Designing a minibinder for a plant dirigent protein

The target is a dirigent protein from a flowering plant (Mesangiospermae), possibly just one domain of it. Its binding site consists of β-strands and neighbouring loops.

Target sequence: MAWWQKASAVRVVQANGTSNNNTSLTPFGTIWVVDDPLTEGPDPNSMVIGNSRGVYVSAGHDELMLVAYLDFGFTNGEFNGSSISVLSRNPVADIEREFAVVGGRGKFRMARGFANLKCIFFNVSTGDSIVEYTMVLRH

The binder has 82 residues, with an N-terminal strand followed by three helices.

Starting binder sequence: SIRRLKVGVTFRPIKNDDDDDDDLYELAILFLQHGHAPQNLGALLAYAEEKEEKNDDDDDDDDGYTLSEVIAMLREAMKALQ

This is the structural model for those sequences.
Amino acid sequence: MAWWQKASAVRVVQANGTSNNNTSLTPFGTIWVVDDPLTEGPDPNSMVIGNSRGVYVSAGHDELMLVAYLDFGFTNGEFNGSSISVLSRNPVADIEREFAVVGGRGKFRMARGFANLKCIFFNVSTGDSIVEYTMVLRH
Amino acid sequence: SIRRLKVGVTFRPIKNDDDDDDDLYELAILFLQHGHAPQNLGALLAYAEEKEEKNDDDDDDDDGYTLSEVIAMLREAMKALQ
């Protein structure tokens, strides 16, 4: 079994399932912890070059708003040992979503920029997904 | 200078038991996190509506969103994306 077919994310906090007046569209309080494979391309069979690790937090009390804390760490290739740091609002209602790149380590020291996300694949039965990040960095 | 990188991220959530209500709530959260393409939202909404049609009894427990609430969440996300 290929390692990218293993589970990579776990919901560690679920918002209480109240159907009352404060939860219509915002699952406020849900937290996922992730350790997702990072590949050279959007095909999950592409070479694994690192991991995307961190948390997603549903932090909108009265609107759909997620916050992401992600470390994009490289474990081989040109950027081995370096990482890119994301701390950003994820405005899920935007068609083209942008994450802020707030820094990096190693070859990405002093990096600033953004990442555009494009959902390549989403399995409605399982929630499995593949997201392509296009990062534009200045450093 | 400016550097441009393209990388892929594969997300595979740990599956819960066969509780359909928890599964649909999980799917809505995962869609909100990752699935921003309109066709993905439409497919998820169709899946949720199919499950509502088949599960019309009011047997829900107190520990999750109801199926109708999840469908309302998905419909609001569809409106925001238009």

All structures and outcomes here are computed, and none has been measured. Each candidate carries substitutions in the binder and is compared with the incumbent, the best design so far, from which it is made.

What do R3Q in the strand and A43K and Y47M in helix 2 do to the starting design?

Result: Predicted binding is about the same, and the starting design remains the incumbent. Gln3 keeps the backbone hydrogen bond to target Leu137 but loses arginine's salt bridge with target Glu78. Lys43 settles against target Val124, while Met47 has no lasting contact.

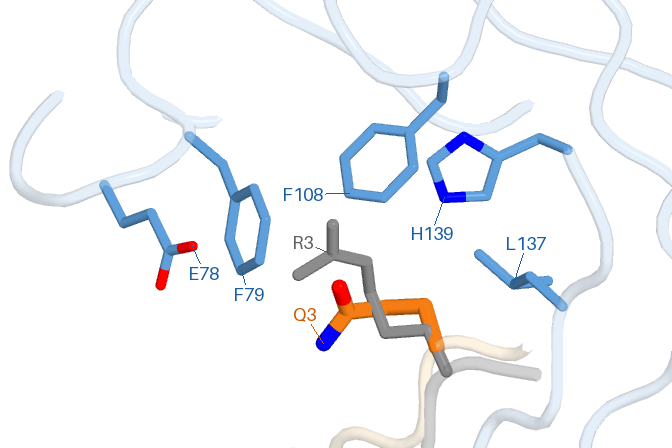
R3Q is shown with the old side chain gray, the new one orange, and target Glu78, Phe79, Leu137 and His139 blue. Throughout, dashed lines are the polar contacts of just the one model drawn; a bond that most other predictions lack is treated as absent in the text.

How do R4Q and G8R in the strand fare with A80F in helix 3?

Result: The modelled interaction gets stronger, and this candidate becomes the incumbent. Arg8 keeps glycine's backbone bond to target Thr39, adding a salt bridge to target Glu132 and packing against target Pro42 and Ile130. Phe80 reaches target Asp62, Glu63 and Leu64, where alanine met target Ala93. Gln4 stays on target Val136. Both enlarged side chains plausibly help by covering more surface, though their effects cannot be separated.

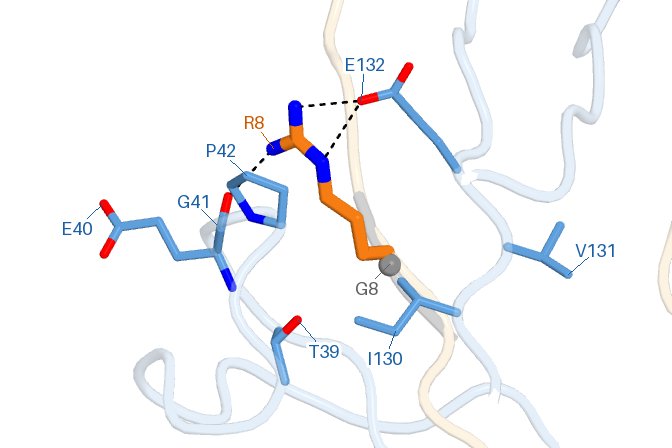
G8R is shown with target Thr39, Pro42, Ile130 and Glu132.

What follows from R8G and F11M, both in the strand?

Result: This candidate is predicted to bind worse. Gly8 retains backbone bonding but gives up the salt bridge to target Glu132, as does binder Lys6. Met11 leaves target Val131 and touches target Ala9, Trp32 and Val34. Either substitution could be responsible.

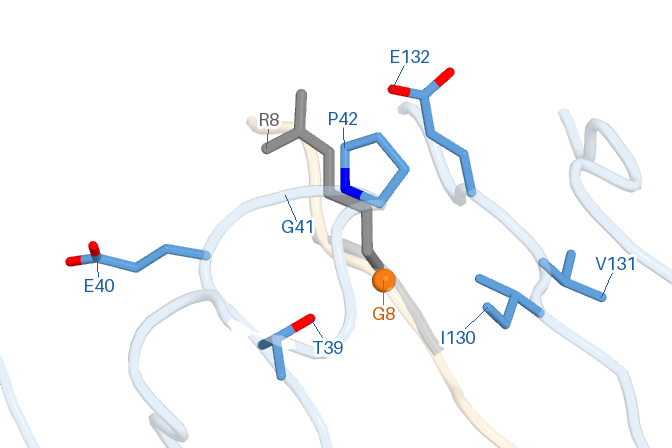
R8G is shown with target Thr39, Gly41 and Glu132.

What about L44V in helix 2 with L81R in helix 3?

Result: The modelled interaction gets much weaker. The binder shifts, and Arg81 loses leucine's contact with target Val92 and Ala93, a nonpolar patch that probably suits a charge poorly. Val44 meets target Phe122, whereas leucine grazed target Val124.

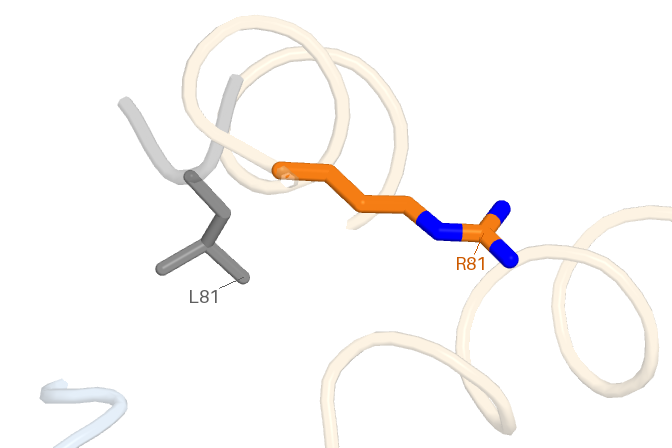
L81R is shown with the old binder overlaid on the new pose.

How does a candidate with S1P, K15A and L81Q compare?

Result: It is expected to be a weaker binder. At the strand's tip, Pro1 loses a backbone bond to target His139, and in the following loop Ala15 lets go of target Thr126. Gln81 hydrogen-bonds to the backbone of target Val92, which may not repay the loss of leucine's nonpolar packing.

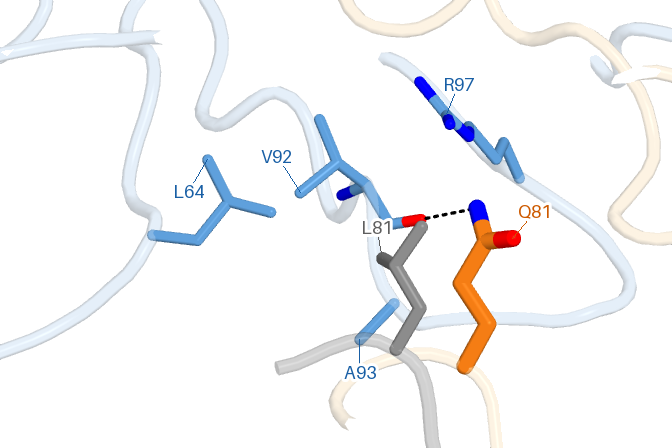
L81Q is shown with target Leu64, Val92, Ala93 and Arg97.

What happens with S1E and, in the loop after helix 1, A37F?

Result: The pair is predicted to weaken binding. Glu1 loses serine's backbone bond to target His139, perhaps loosening the strand's end. Phe37, despite its large ring, only brushes target Leu25, Leu64, Val92 and Arg97.

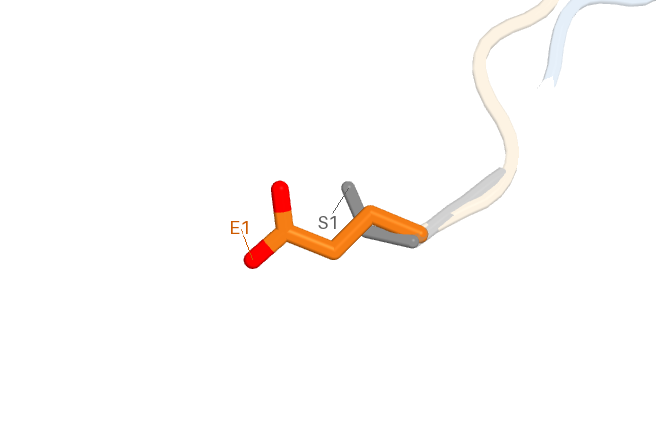
S1E is shown in close-up.

What do L27I and F31A do in helix 1?

Result: The candidate is predicted to bind better and takes over as incumbent. Ile27 keeps leucine's contact with target Gly127 and adds target Phe122 and Thr126. Ala31 still touches target Phe122, though its backbone bond to target Arg97 is gone. Removing the bulky ring may let the helix fit more snugly, but neither substitution is tested alone.

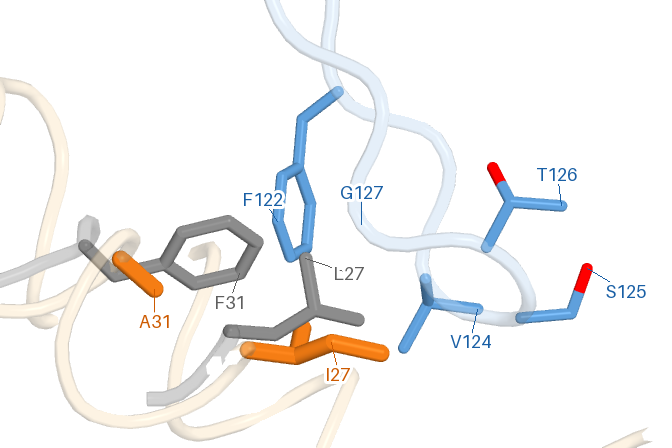
L27I and F31A are shown with target Phe122, Thr126 and Gly127.

How do V7W, A31Q and M73N fare together?

Result: By the model, this candidate is far less likely to bind, and it cannot be placed reliably. In the incumbent, Val7 lies against target Phe74, Ala31 against target Phe122, and Met73 of helix 3 along target Thr23 to Leu25. Tryptophan could crowd the strand and the amides could spoil nonpolar contacts, but both ideas are conjecture.

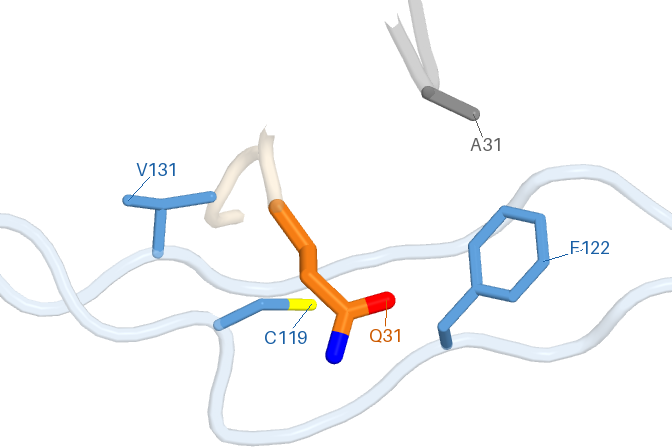
A31Q is overlaid on the incumbent's pose with target Cys119, Phe122 and Val131.

What comes of Q4R, R8G and F11M in the strand?

Result: Predicted binding is essentially unchanged, and the incumbent stays. Gly8 again loses the salt bridge to target Glu132, Arg4 only skims target Thr134 and Val136, and Met11 this time keeps target Val131. R8G and F11M were unfavorable earlier, so their cost seems to depend on the rest of the binder.

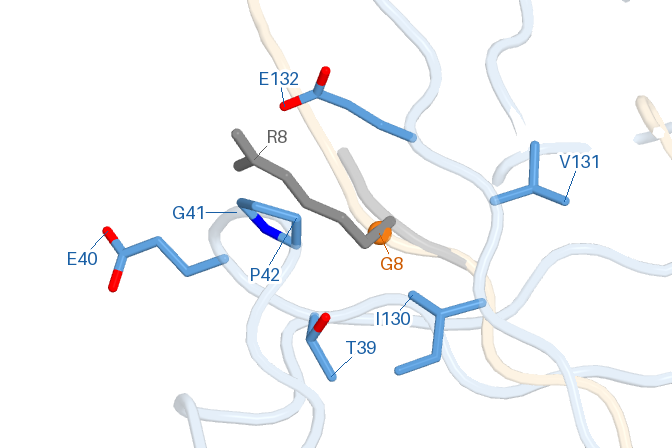
R8G is shown with target Thr39, Gly41, Ile130 and Glu132.

What is the effect of Q4H, A28L and Y47A?

Result: A much weaker binder is expected. His4 holds target Val136 but loses target Thr134. In helix 1, Leu28 loses alanine's contact with target Leu25, and in helix 2, Ala47 loses tyrosine's with target Val124 and Ser125. Position 28 may have little room, although the three losses cannot be weighed separately.

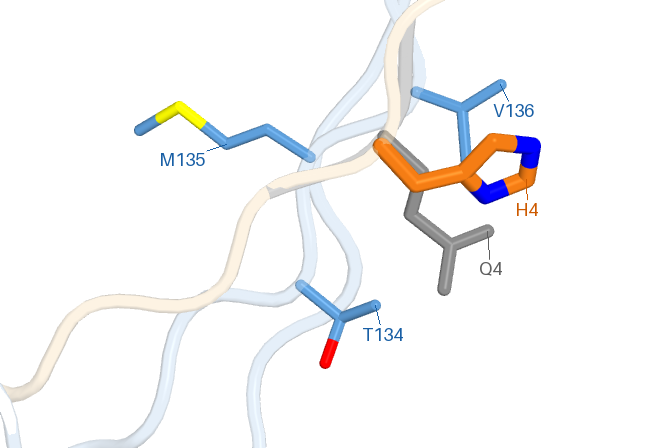
Q4H is shown with target Thr134, Met135 and Val136.

How does the binder respond to R8S, L32Q and H36F?

Result: It is predicted to bind far worse, and its position shifts. Ser8 lacks the salt bridge to target Glu132. Gln32 in helix 1 leaves target Leu64, Leu66 and Val92, a hydrophobic cluster that probably prefers leucine to an amide. In the next loop, Phe36 loses histidine's contacts with target Ile95 and Cys119.

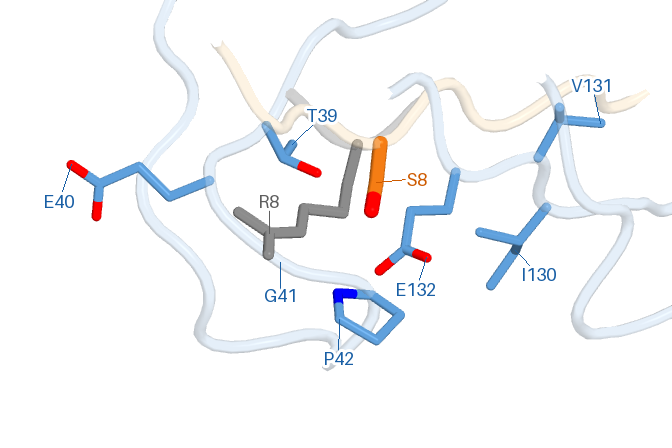
R8S is shown with target Thr39, Gly41 and Glu132.

What about R12L, just after the strand, with E26R in helix 1?

Result: The modelled interaction gets weaker. Leu12 trades arginine's hydrogen bond to the backbone of target Pro44 for contact with target Trp4 and Asp128. Arg26 finds no stable partner, but glutamate had hardly any contact either. The contacts leave the cause unclear.

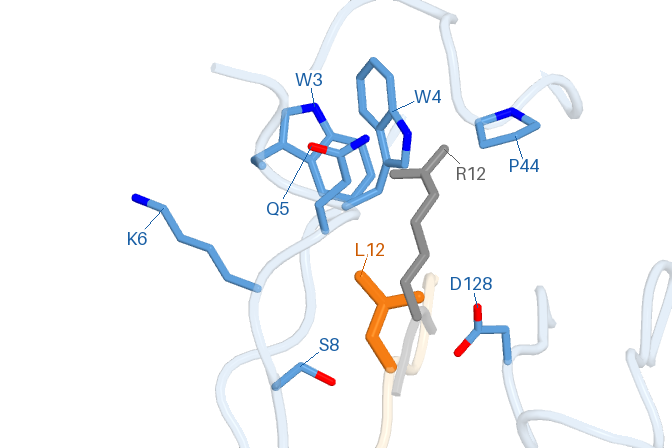
R12L is shown with target Trp4, Pro44 and Asp128.

What do R3Y in the strand and Y25V in helix 1 change?

Result: The candidate is expected to bind about as well and is not carried forward. Tyr3 keeps target Phe108 and adds target His139. Val25 loses tyrosine's hydrogen bonds to target Arg11 and the backbone of target Leu25. Gain and loss may cancel, or both may be minor.

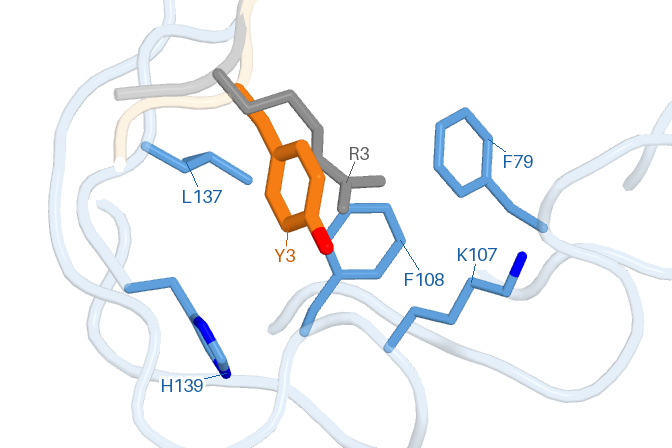
R3Y is shown with target Phe108, Leu137 and His139.

How do L30A in helix 1 and E76R in helix 3 compare with the incumbent?

Result: The modelled interaction holds roughly steady, so the incumbent remains. Ala30 gives up leucine's contact with target Ser8, which appears dispensable. Arg76 hydrogen-bonds to target Thr23 as glutamate did, consistent with a hydroxyl's ability to partner either charge.

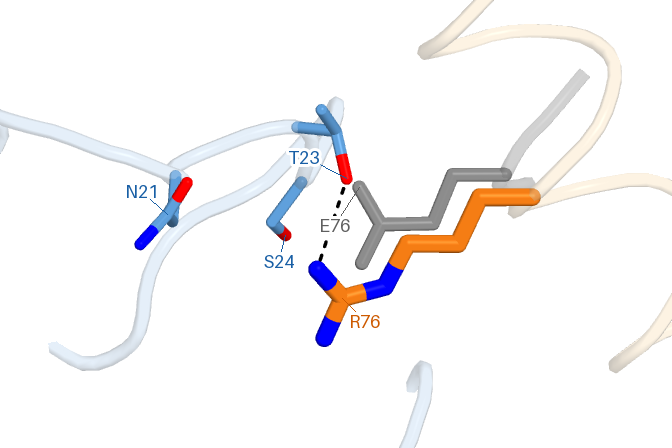
E76R is shown with target Asn21, Thr23 and Ser24.

What happens with R8K, A43S and A72P?

Result: These substitutions are predicted to weaken binding. Lys8 preserves the salt bridge to target Glu132 but loses arginine's contacts with target Thr39 to Pro42 and Ile130. Ser43 and Pro72 remain at the fringe of the interface, though proline could disturb helix 3 by breaking its backbone hydrogen bonding.

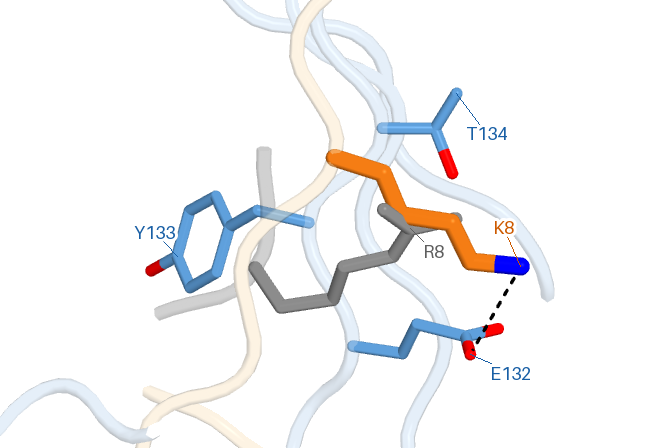
R8K is shown with target Glu132, Tyr133 and Thr134, the old binder overlaid on the new pose.

What follows from L30S and Q33I in helix 1?

Result: This candidate is expected to be a stronger binder and becomes the incumbent. Gln33 rested against target Tyr56; Ile33 adds target Trp32 and Leu66, while losing a backbone bond to target Arg97. Ser30 has no lasting contact. The likelier source of the gain is therefore isoleucine, whose hydrocarbon side chain suits this aromatic and aliphatic patch, though it is not tested alone.

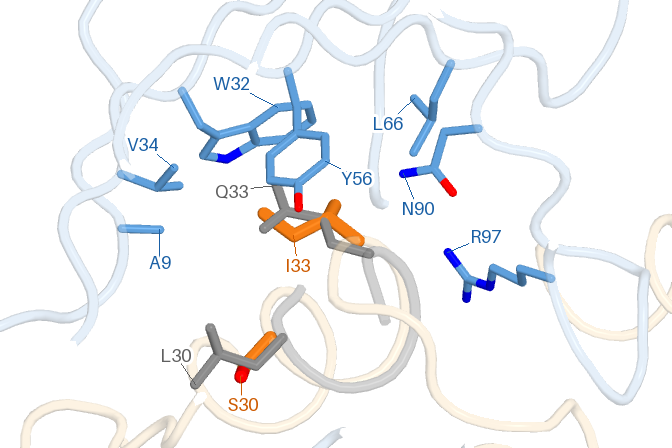
Q33I and L30S are shown with target Trp32, Tyr56, Leu66 and Asn90.

What is the effect of I27V and F80Y?

Result: Binding becomes far less likely by the model, which finds no dependable arrangement for the complex. In the incumbent, Ile27 meets target Phe122, Thr126 and Gly127, and Phe80 meets target Glu63 and Leu64. One carbon fewer or one hydroxyl more might upset a close fit, but no contacts confirm this.

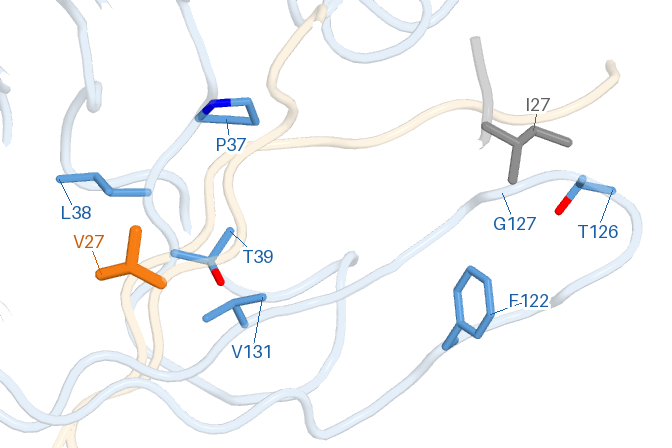
I27V is overlaid on the incumbent's pose with target Phe122, Thr126 and Gly127.

How do F11Y and K15G fare?

Result: The candidate is predicted to bind much worse, with its placement uncertain. The incumbent's Phe11 lies against target Asp36 and Val131, where a hydroxyl may not fit. Glycine removes the Lys15 side chain that forms a salt bridge with target Asp128, and may also loosen the binder's loop.

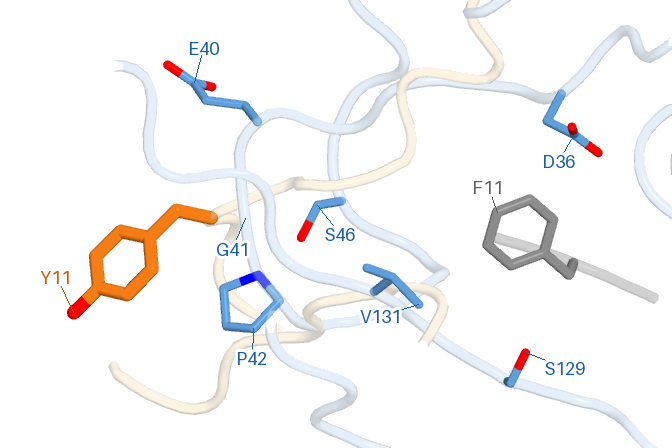
F11Y is overlaid on the incumbent's pose with target Asp36, Ser129 and Val131.

What comes of F11M with L44E?

Result: A far weaker binder is expected, and no trustworthy structure of the complex emerges. Glu44 puts a charge where leucine touched the nonpolar target Val124. That is a reasonable suspect, since Met11 appeared in one neutral candidate, but methionine may contribute too.

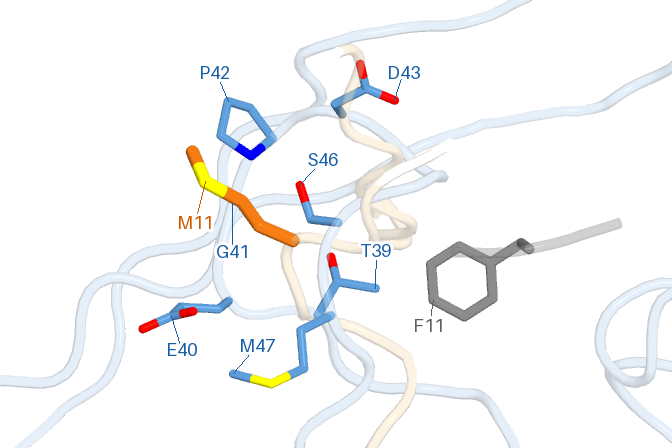
F11M is overlaid on the incumbent's pose with target Thr39, Glu40, Gly41 and Pro42.

The best design overall is the candidate that introduced L30S and Q33I, which also inherits R4Q, G8R, A80F, L27I and F31A. It is predicted to bind far better than the starting design, and its interface is modelled with confidence.

Final binder sequence: SIRQLKVRVTFRPIKNDDDDDDDLYEIAISALIHGHAPQNLGALLAYAEEKEEKNDDDDDDDDGYTLSEVIAMLREAMKFLQ

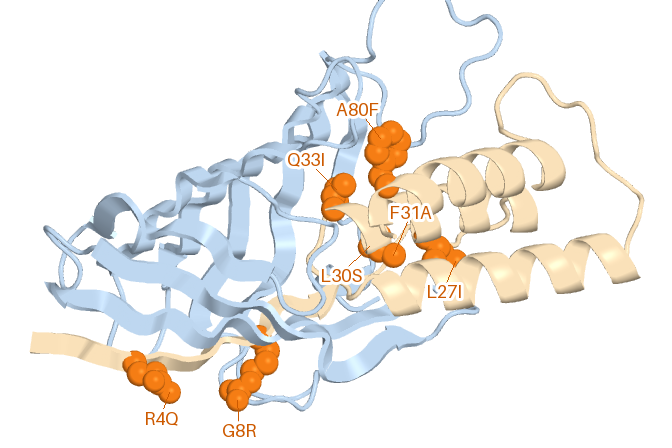
The final complex is shown with the target pale blue, the binder pale orange, and side chains that differ from the start as orange spheres.

For this target, the predictions favor a binder strand whose positions 3, 5, 7, 9 and 11 pair through the backbone with the target strand from Leu137 to Ser129. Binder Leu5, Val7, Val9 and Phe11 supply nonpolar packing. Arginine at binder position 8 reaches both target Glu132 and the loop around target Pro42, although one candidate with glycine there does about as well.

In the helices, the predictions favor well-fitted hydrophobic side chains. Binder Ile27 sits by target Phe122, Leu32 by target Leu64 and Val92, and Ile33 among target Trp32, Tyr56 and Leu66, with small alanines at binder positions 28 and 31. Binder Leu44 and Tyr47 cover target Val124, Phe80 meets target Leu64, and Leu81 covers target Val92 and Ala93. Binder positions 3, 30 and 76 appear tolerant.

The predictions argue against polar or charged residues at binder positions 32, 44 and 81, extra bulk at 7 and 28, proline within helix 3, and removing Lys15. Even conservative changes at 11, 27 and 80 deserve caution. Because substitutions always come in groups here, each of these preferences is an inference.